Researcher: How does a nanobody grip a largely helical surface where greasy side chains alternate with amides and acids? It has to cover the first kind without stranding the others away from water. The target is an adaptor protein ClpS core domain-containing protein.

Its sequence: MTVKVANKVETSSTVFQPKKYNVVFHNDNKTTMEFVMQLLVYIYDYDASSAYNTMMEVHERGAKIVGSYTKEIAESKQSKSVQLAINNGYPDFKVTVEES

The starting nanobody: EVQLLESGGGEVQPGGSLRLSCAASGFTRPIMYMSWYRQAPGKQREWVSTISLLGRSAYAESVKGRFTISRDNAKNTLYLQMSSLRAEDTAVYYCAALELGENVTLERPAEDFKYWGQGTLVTVKP

Folding the sequences together gives this model.
């Protein structure tokens, strides 16, 4: 008894990895360039050159991805960034976490 | 270990010039603010000048136009170019560093700074 097998093969070469989430800084008219640099250095471990360049992109382009992390880490960094902004008198500084 | 090490102090005549240096070592993150303070005999320590990582600077009114603060971020070194020196500039000059401030203000109370050097003496002879 011969069974004819359909030759349709679904192949997957996907390597399972944790989803990454982008932390995004959004420009506003009140938050100073130096405060943005302080966040990037303090929370996101930027060096001075990278912090300057990223700060300039936030100011010039309106928004910039500042890091990509697992969900829990991205949300923790976002929460800390917002809290420091509030404490420094920038309650409207916007940081979002976006699935990448 | 974090260290701030001042140098360049000495004796000078009125109208003279000196350049102070402060070498910072042991920091693992960029230093957002570096400052000079000074303390004359019998007086409280007073702010002289601050420079930010971006090069924004401010000066005490008593030294404006005569002193220039600068920093070399690659070497983590702070400088103070002093010119037109006067007797009232005689003091021990201290370097101070702050990795992160609560705000972006350049003139700060001395208490905001976590790291201090041991000082370098500047004497302007009368």
């Amino acid at each position: 008894m011969t069974v004819k097998v359909a030759n349709k093969v679904e192949t997957s070469s996907t390597v399972f990895q944790p989803k990454k989430y982008n932390v995004v800084f959004h420009n506003d008219n009140k938050t100073t360039m130096e405060f943005v640099m302080q966040l990037l250095v303090y929370i996101y471990d930027y060096d001075a050159s990278s912090a300057y360049n990223t700060m300039m992109e936030v100011h010039e382009r309106g928004a910039k991805i500042v890091g990509s992390y697992t969900k829990e880490i991205a949300e923790s960094k976002q929460s800390k960034s917002v809290q420091l902004a509030i404490n420094n008198g920038y309650p409207d500084f916007k940081v979002t976490v976006e699935e990448s | 270990e974090v260290q701030l090490l001042e140098s360049g102090g000495g004796e000078v005549q009125p109208g003279g010039s000196l350049r102070l240096s402060c070498a910072a070592s042991g920091f693992t993150r960029p230093i957002m603010y570096m400052s000079w303070y000074r303390q004359a005999p019998g007086k409280q320590r007073e702010w002289v000048s601050t420079i930010s990582l971006l090069g924004r600077s401010a000066y005490a009114e008593s030294v404006k136009g005569r002193f220039t603060i600068s920093r070399d971020n690659a070497k983590n070194t702070l400088y103070l170019q002093m010119s037109s020196l006067r007797a009232e500039d005689t003091a021990v000059y201290y370097c101070a560093a702050l990795e992160l401030g609560e705000n972006v203000t350049l003139e700060r109370p001395a208490e905001d700074f976590k790291y201090w050097g041991q000082g370098t003496l500047v004497t302007v002879k009368p």

Modeller: Every structure and every shift in binding here comes from computation, not measurement. Numbering runs sequentially along each chain, with no antibody scheme. Each mutant is compared with the template, the best binder so far.

Researcher: What does phenylalanine in place of Val104, in the binder's CDR3, do?

Modeller: It is predicted to be harmful. Valine rests against the target's Phe35, whereas the mutant cannot be placed reliably on the target. The ring may be hard to fit in this setting, but there are no new contacts to confirm that.

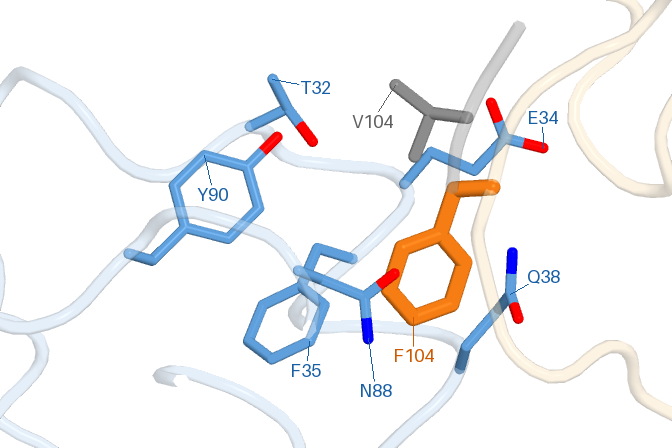
Phenylalanine (orange) in place of Val104 (gray), with target residues including Phe35 and Asn88 in blue. Throughout, dashed lines are the polar contacts of just the one model drawn; the description keeps to bonds found in a majority of the models.

Researcher: And lysine in place of Glu102, in the same loop?

Modeller: A predicted loss. Glu102 makes a backbone hydrogen bond to the target's Asn88, and with lysine no dependable binding geometry emerges. That bond alone doesn't explain a side-chain preference, though reversing the charge may matter.

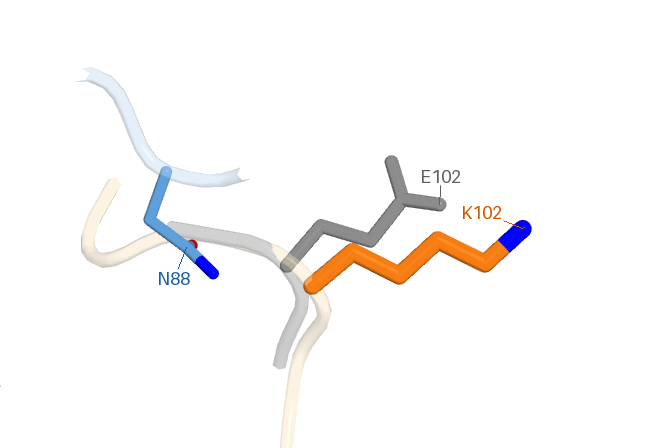
Lysine in place of Glu102, beside the target's Asn88.

Researcher: What about phenylalanine in place of Leu54 in CDR2, with arginine in place of Asn103 and phenylalanine in place of Val104 in CDR3?

Modeller: Together they are expected to enhance affinity, and this mutant becomes the template. Leu54 met the target's Glu34, Met37 and Tyr52. The broader ring leaves that tyrosine but adds the target's Gln38, Val41, Ala48 and Ala51, a mostly nonpolar patch. Arg103 only grazes the target's Asn88, while Phe104 takes over the backbone hydrogen bond to it and lies against the target's Phe35, Gln38, Leu39 and Asn88.

The binder also shifts: its Met32 reaches the target's Val41 and its Glu102 the target's Leu84, while its Arg29 comes off the target's Tyr42. No single mutation can take the credit, but Phe104, unfavorable alone, is accommodated in this company.

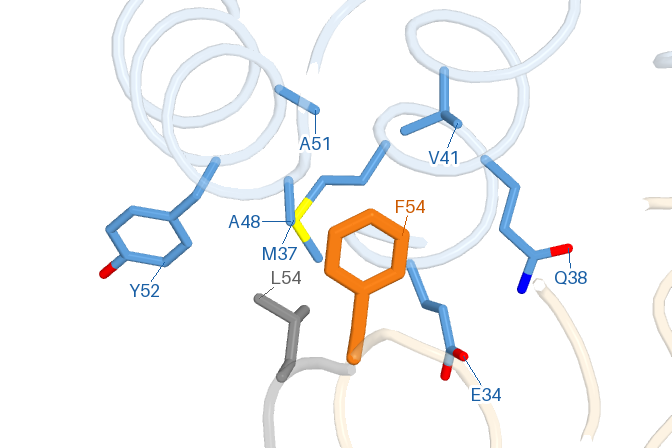
Phenylalanine in place of Leu54, among target residues including Met37, Val41, Ala48 and Tyr52.

Researcher: How does lysine in place of Arg56, in CDR2, fare?

Modeller: It is predicted to be helpful, and is carried forward. Arginine both leans on the target's Glu34 and forms a salt bridge with it, while lysine keeps only the packing. The contacts don't explain this gain.

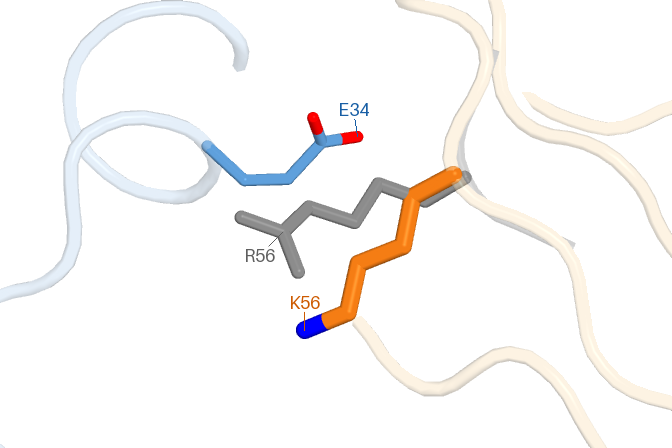
Lysine in place of Arg56, next to the target's Glu34.

Researcher: Valine in place of Phe54?

Modeller: That brings a large predicted loss. Valine still touches the target's Glu34 and Met37, but no longer its Gln38, Val41, Ala48 or Ala51. Being hydrophobic seems insufficient without the reach to span this patch.

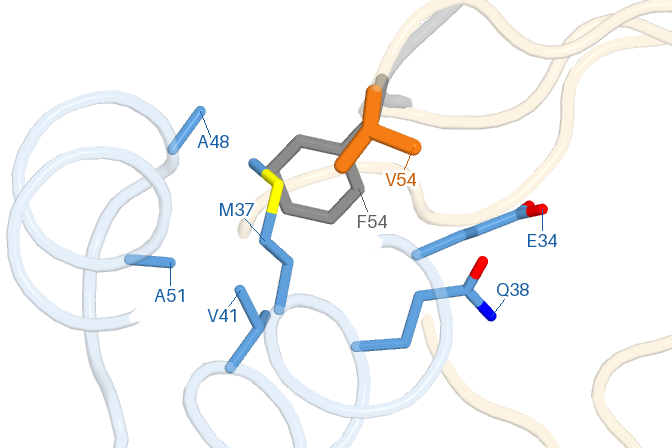
Valine in place of Phe54, with the target's Glu34, Met37, Val41 and Ala48.

Researcher: Suppose CDR1 has tyrosine in place of Arg29 and alanine in place of Met32, while CDR3 has leucine in place of Arg103.

Modeller: This is expected to reduce affinity sharply. In the template, Arg29 forms a salt bridge with the target's Asp45, Met32 covers the target's Gln38, Val41 and Tyr42, and Arg103 makes only glancing contact. The mutant has no trustworthy placement. Removing both a charge pair and a long nonpolar side chain is a plausible cause, though the effects can't be separated.

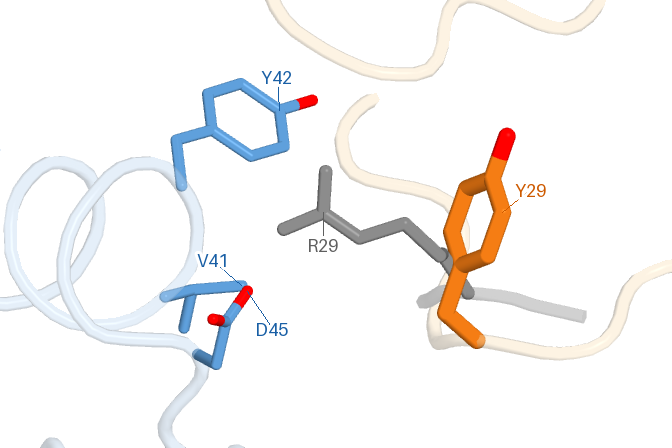
Tyrosine in place of Arg29, overlaid on the template's pose near the target's Val41, Tyr42 and Asp45.

Researcher: What if tyrosine in place of Arg29 comes with glutamine in place of Tyr33, also in CDR1, and tyrosine in place of Phe104?

Modeller: The combination is predicted to be very harmful. It alters the binder residues that pair with the target's Asp45, hydrogen-bond to its Gln38 and cover its Phe35. The resulting complex is too uncertain to show which disturbance matters most.

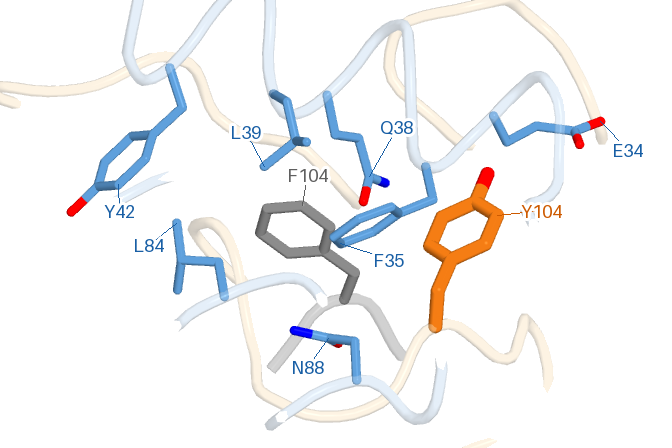
Tyrosine in place of Phe104, with target residues including Phe35, Gln38 and Asn88.

Researcher: What happens with tyrosine in place of Phe54?

Modeller: Affinity is expected to fall steeply. Tyrosine retains the target's Glu34, Met37 and Ala48 but loses its Gln38, Val41 and Ala51. The added hydroxyl probably fits poorly, either crowding the patch or giving up water without finding a partner.

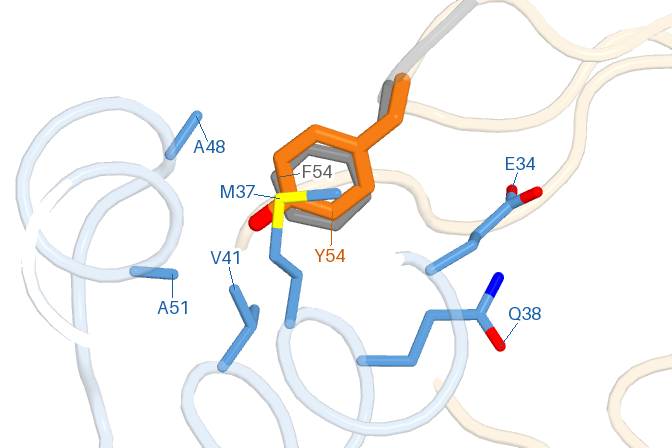
Tyrosine in place of Phe54, facing the target's Met37, Gln38, Val41, Ala48 and Ala51.

Researcher: Consider glutamate in place of Leu53 in CDR2, plus isoleucine in place of Leu98 and aspartate in place of Glu99 in CDR3.

Modeller: The predicted loss is large. Leu53 sits on the target's Val41 and Ala48, whereas glutamate merely brushes the target's Gln38. Binder position 99 loses its backbone hydrogen bond to the target's Tyr42, and position 98 has no lasting contact either way. A new salt bridge from binder Glu102 to target Lys80 does not compensate. Putting charge beside a nonpolar patch is a likely cost, but it isn't isolated here.

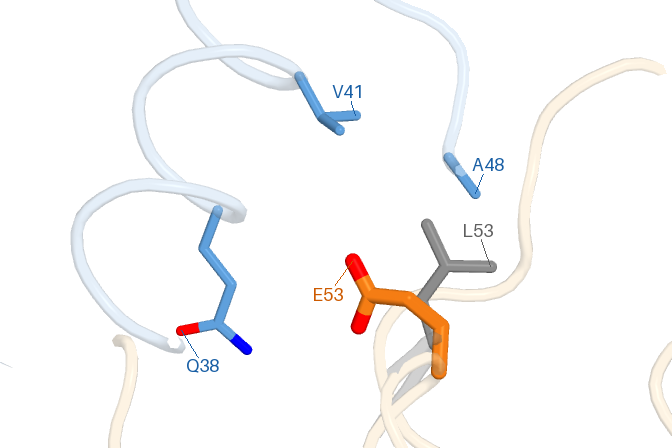
Glutamate in place of Leu53, near the target's Gln38, Val41 and Ala48.

Researcher: Leucine in place of Phe104?

Modeller: It is expected to reduce affinity. Leucine meets the same target residues, Phe35, Gln38 and Asn88, and keeps the backbone hydrogen bond, so the contacts offer no explanation. Perhaps a flat ring matches that surface more closely.

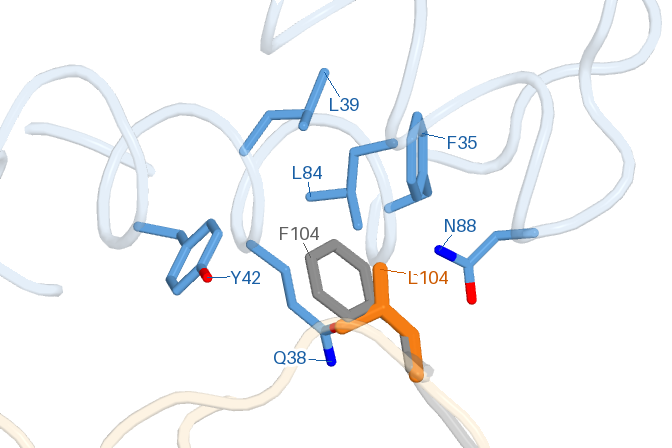
Leucine in place of Phe104, beside the target's Phe35, Gln38 and Asn88.

Researcher: And tyrosine in place of Phe104, by itself?

Modeller: That is predicted to be strongly harmful. Phenylalanine nestles against the target's Phe35, Gln38 and Asn88, but the tyrosine mutant finds no convincing orientation. Since only a hydroxyl differs, the site appears intolerant of its length or polarity.

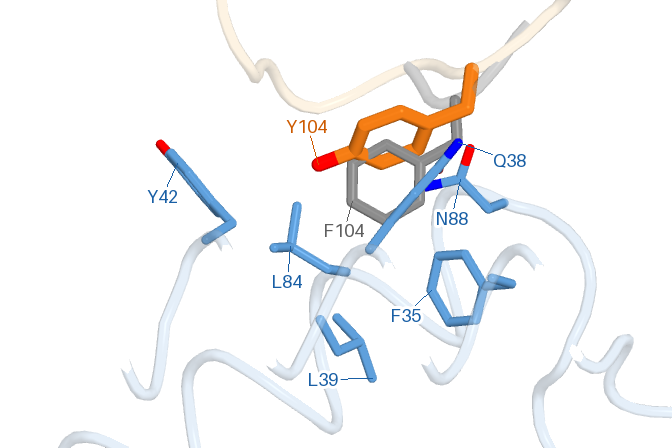
Tyrosine in place of Phe104, with the target's Phe35, Leu39, Leu84 and Asn88.

Researcher: What does histidine in place of Lys56 do?

Modeller: It is predicted to be harmless, with no clear gain, so the template keeps lysine. Both side chains lie against the target's Glu34, and binder Phe104 picks up the target's Leu39. As histidine is mostly neutral, a full positive charge seems unnecessary here.

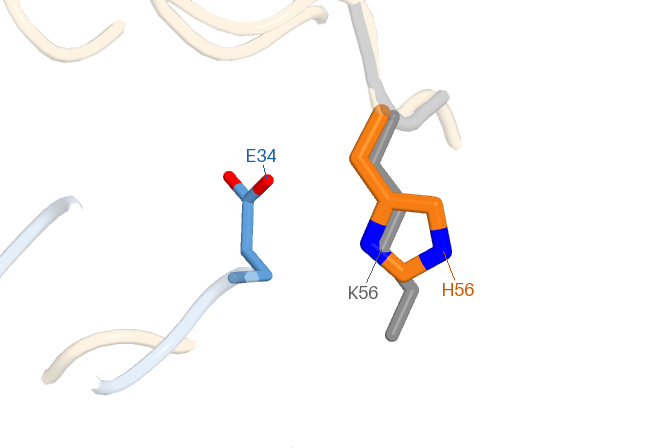
Histidine in place of Lys56, alongside the target's Glu34.

Researcher: How about serine in place of Arg29?

Modeller: A predicted loss follows. The salt bridge to the target's Asp45 disappears, and serine makes no consistent contact. It is presumably too short to reach the acid, and has no charge to attract it.

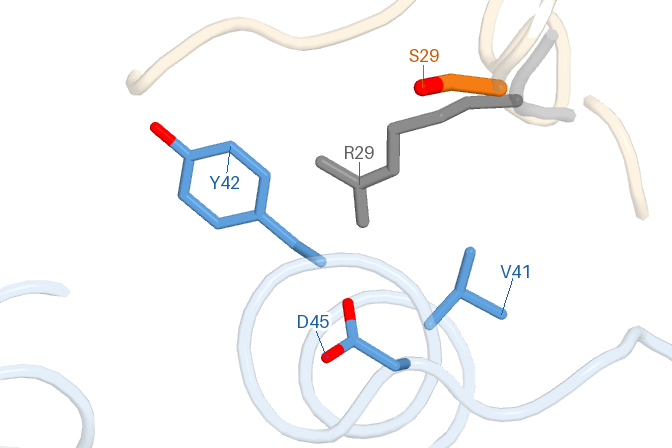
Serine in place of Arg29, near the target's Val41, Tyr42 and Asp45.

Researcher: Aspartate in place of Leu100, in CDR3?

Modeller: This gives a large predicted gain and joins the template. Leucine rested on the target's Tyr42, which aspartate hardly reaches, but the neighbors engage. Binder Glu102 hydrogen-bonds to that tyrosine, and the target's Gln38 gains a backbone hydrogen bond with binder Gly101 and packing from binder Tyr33, while losing contact with Phe104. The benefit may be indirect, with the loop settling into a better arrangement for polar bonds.

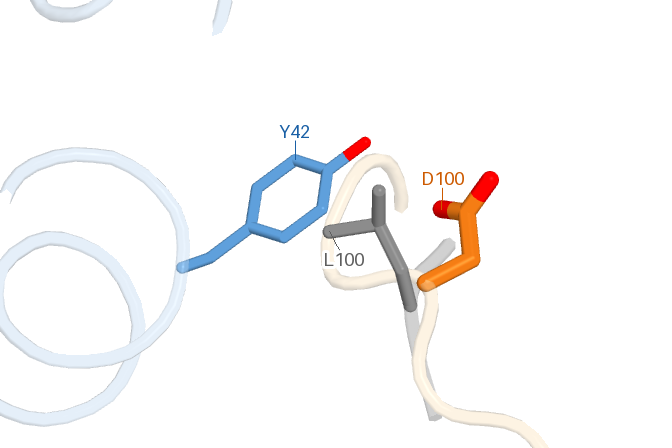
Aspartate in place of Leu100, beside the target's Tyr42.

Researcher: What about leucine in place of Phe54, restoring the starting residue?

Modeller: It is expected to reduce affinity greatly. Leucine keeps the target's Met37, Gln38 and Ala48 but misses its Val41. Binder Leu53 also leaves the target's Ala48, and the target's Gln38 loses Tyr33's packing and a backbone hydrogen bond with Arg103. The ring seems to help seat other binder residues as well as itself.

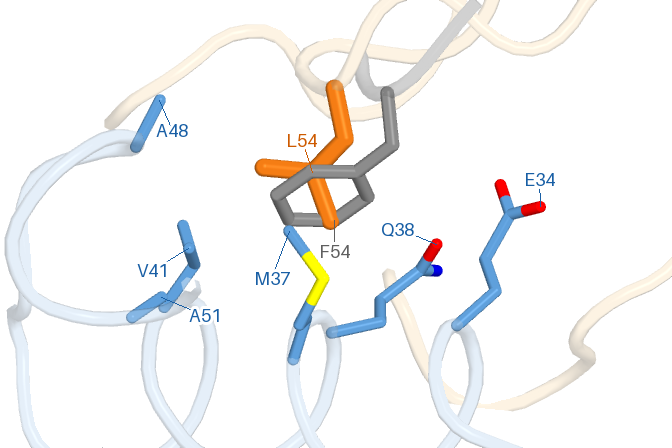
Leucine in place of Phe54, among the target's Met37, Gln38, Val41 and Ala48.

Researcher: Take arginine in place of Phe54, arginine in place of Lys56 and asparagine in place of Asp100.

Modeller: That set is predicted to be very harmful. The template has Phe54 on the nonpolar patch, Lys56 against the target's Glu34 and Asp100 skimming the target's Tyr42, while the mutant's placement is unresolved. A charge at position 54 is a reasonable suspect, given that position's sensitivity, but the other mutations may contribute.

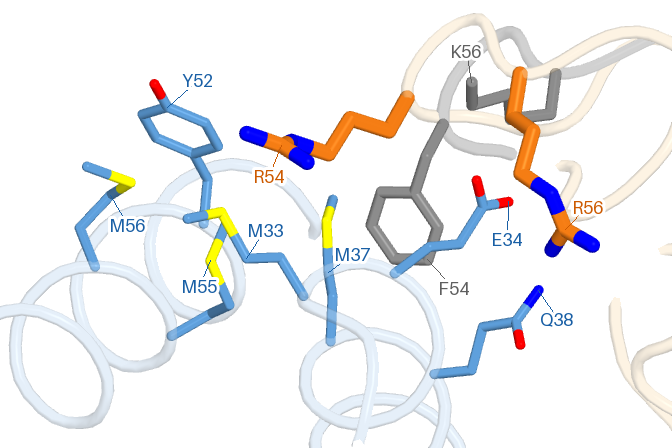
Arginine in place of both Phe54 and Lys56, with target residues including Glu34, Met37 and Tyr52.

Researcher: And leucine in place of Gly101, in CDR3?

Modeller: A large loss is predicted. Glycine's backbone hydrogen bond to the target's Gln38 gives way to leucine packing against that residue and the target's Tyr42. Binder Asp100 gains contact with that tyrosine, but Tyr33's packing and Arg103's backbone bond to the target's Gln38 go, as does Leu53's contact with the target's Ala48. The added bulk probably keeps the loop's backbone from approaching closely.

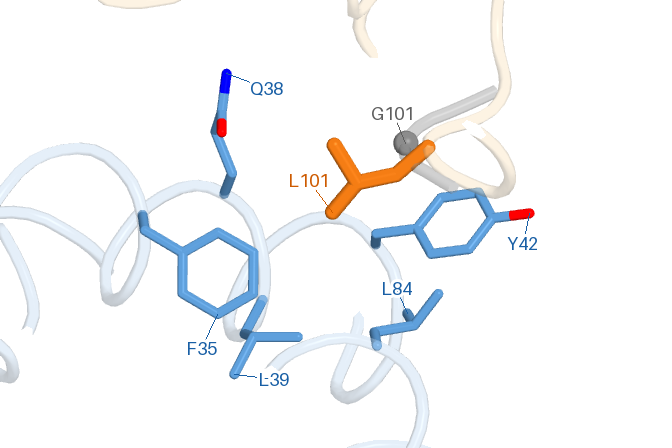
Leucine in place of Gly101, near the target's Phe35, Gln38 and Tyr42.

Researcher: Which design comes out best overall?

Modeller: The one carrying Phe54, Lys56, Asp100, Arg103 and Phe104. It shows a large predicted gain over the start, and its interface is modelled with confidence.

Its sequence: EVQLLESGGGEVQPGGSLRLSCAASGFTRPIMYMSWYRQAPGKQREWVSTISLFGKSAYAESVKGRFTISRDNAKNTLYLQMSSLRAEDTAVYYCAALEDGERFTLERPAEDFKYWGQGTLVTVKP

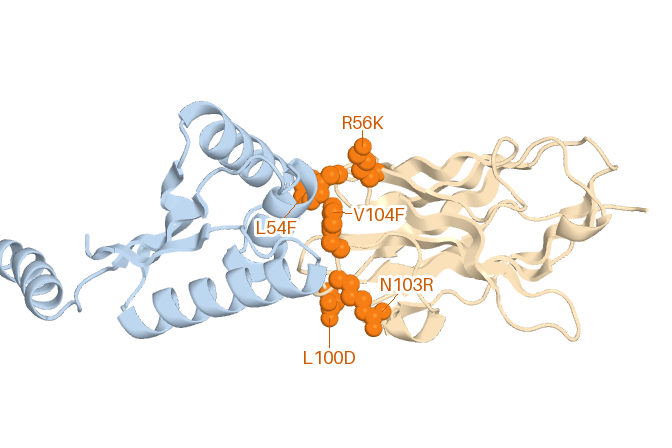
The whole final complex, with the target pale blue, the binder pale orange and side chains that differ from the start as orange spheres.

Researcher: So what does this target want from a binder?

Modeller: The predictions favor two phenylalanines on the binder. Phe54 covers the target's Met37, Gln38, Val41 and Ala48, with nonpolar Leu53 alongside. Phe104, favored only once accompanied by other mutations, meets the target's Glu34, Phe35, Asn88 and Tyr90. The target's Gln38 is a hub, held by binder Met32, Tyr33 and backbone hydrogen bonds involving Gly101 and Arg103.

Charge is favored at binder Arg29 and Glu102, which pair with the target's Asp45 and Lys80. Position 100 does better with aspartate than leucine, and position 56 with lysine than arginine, with histidine about equal to lysine. The predictions argue against tyrosine or smaller aliphatic residues at either phenylalanine, shortening Arg29, reversing the charge of Glu102, and adding bulk at Gly101.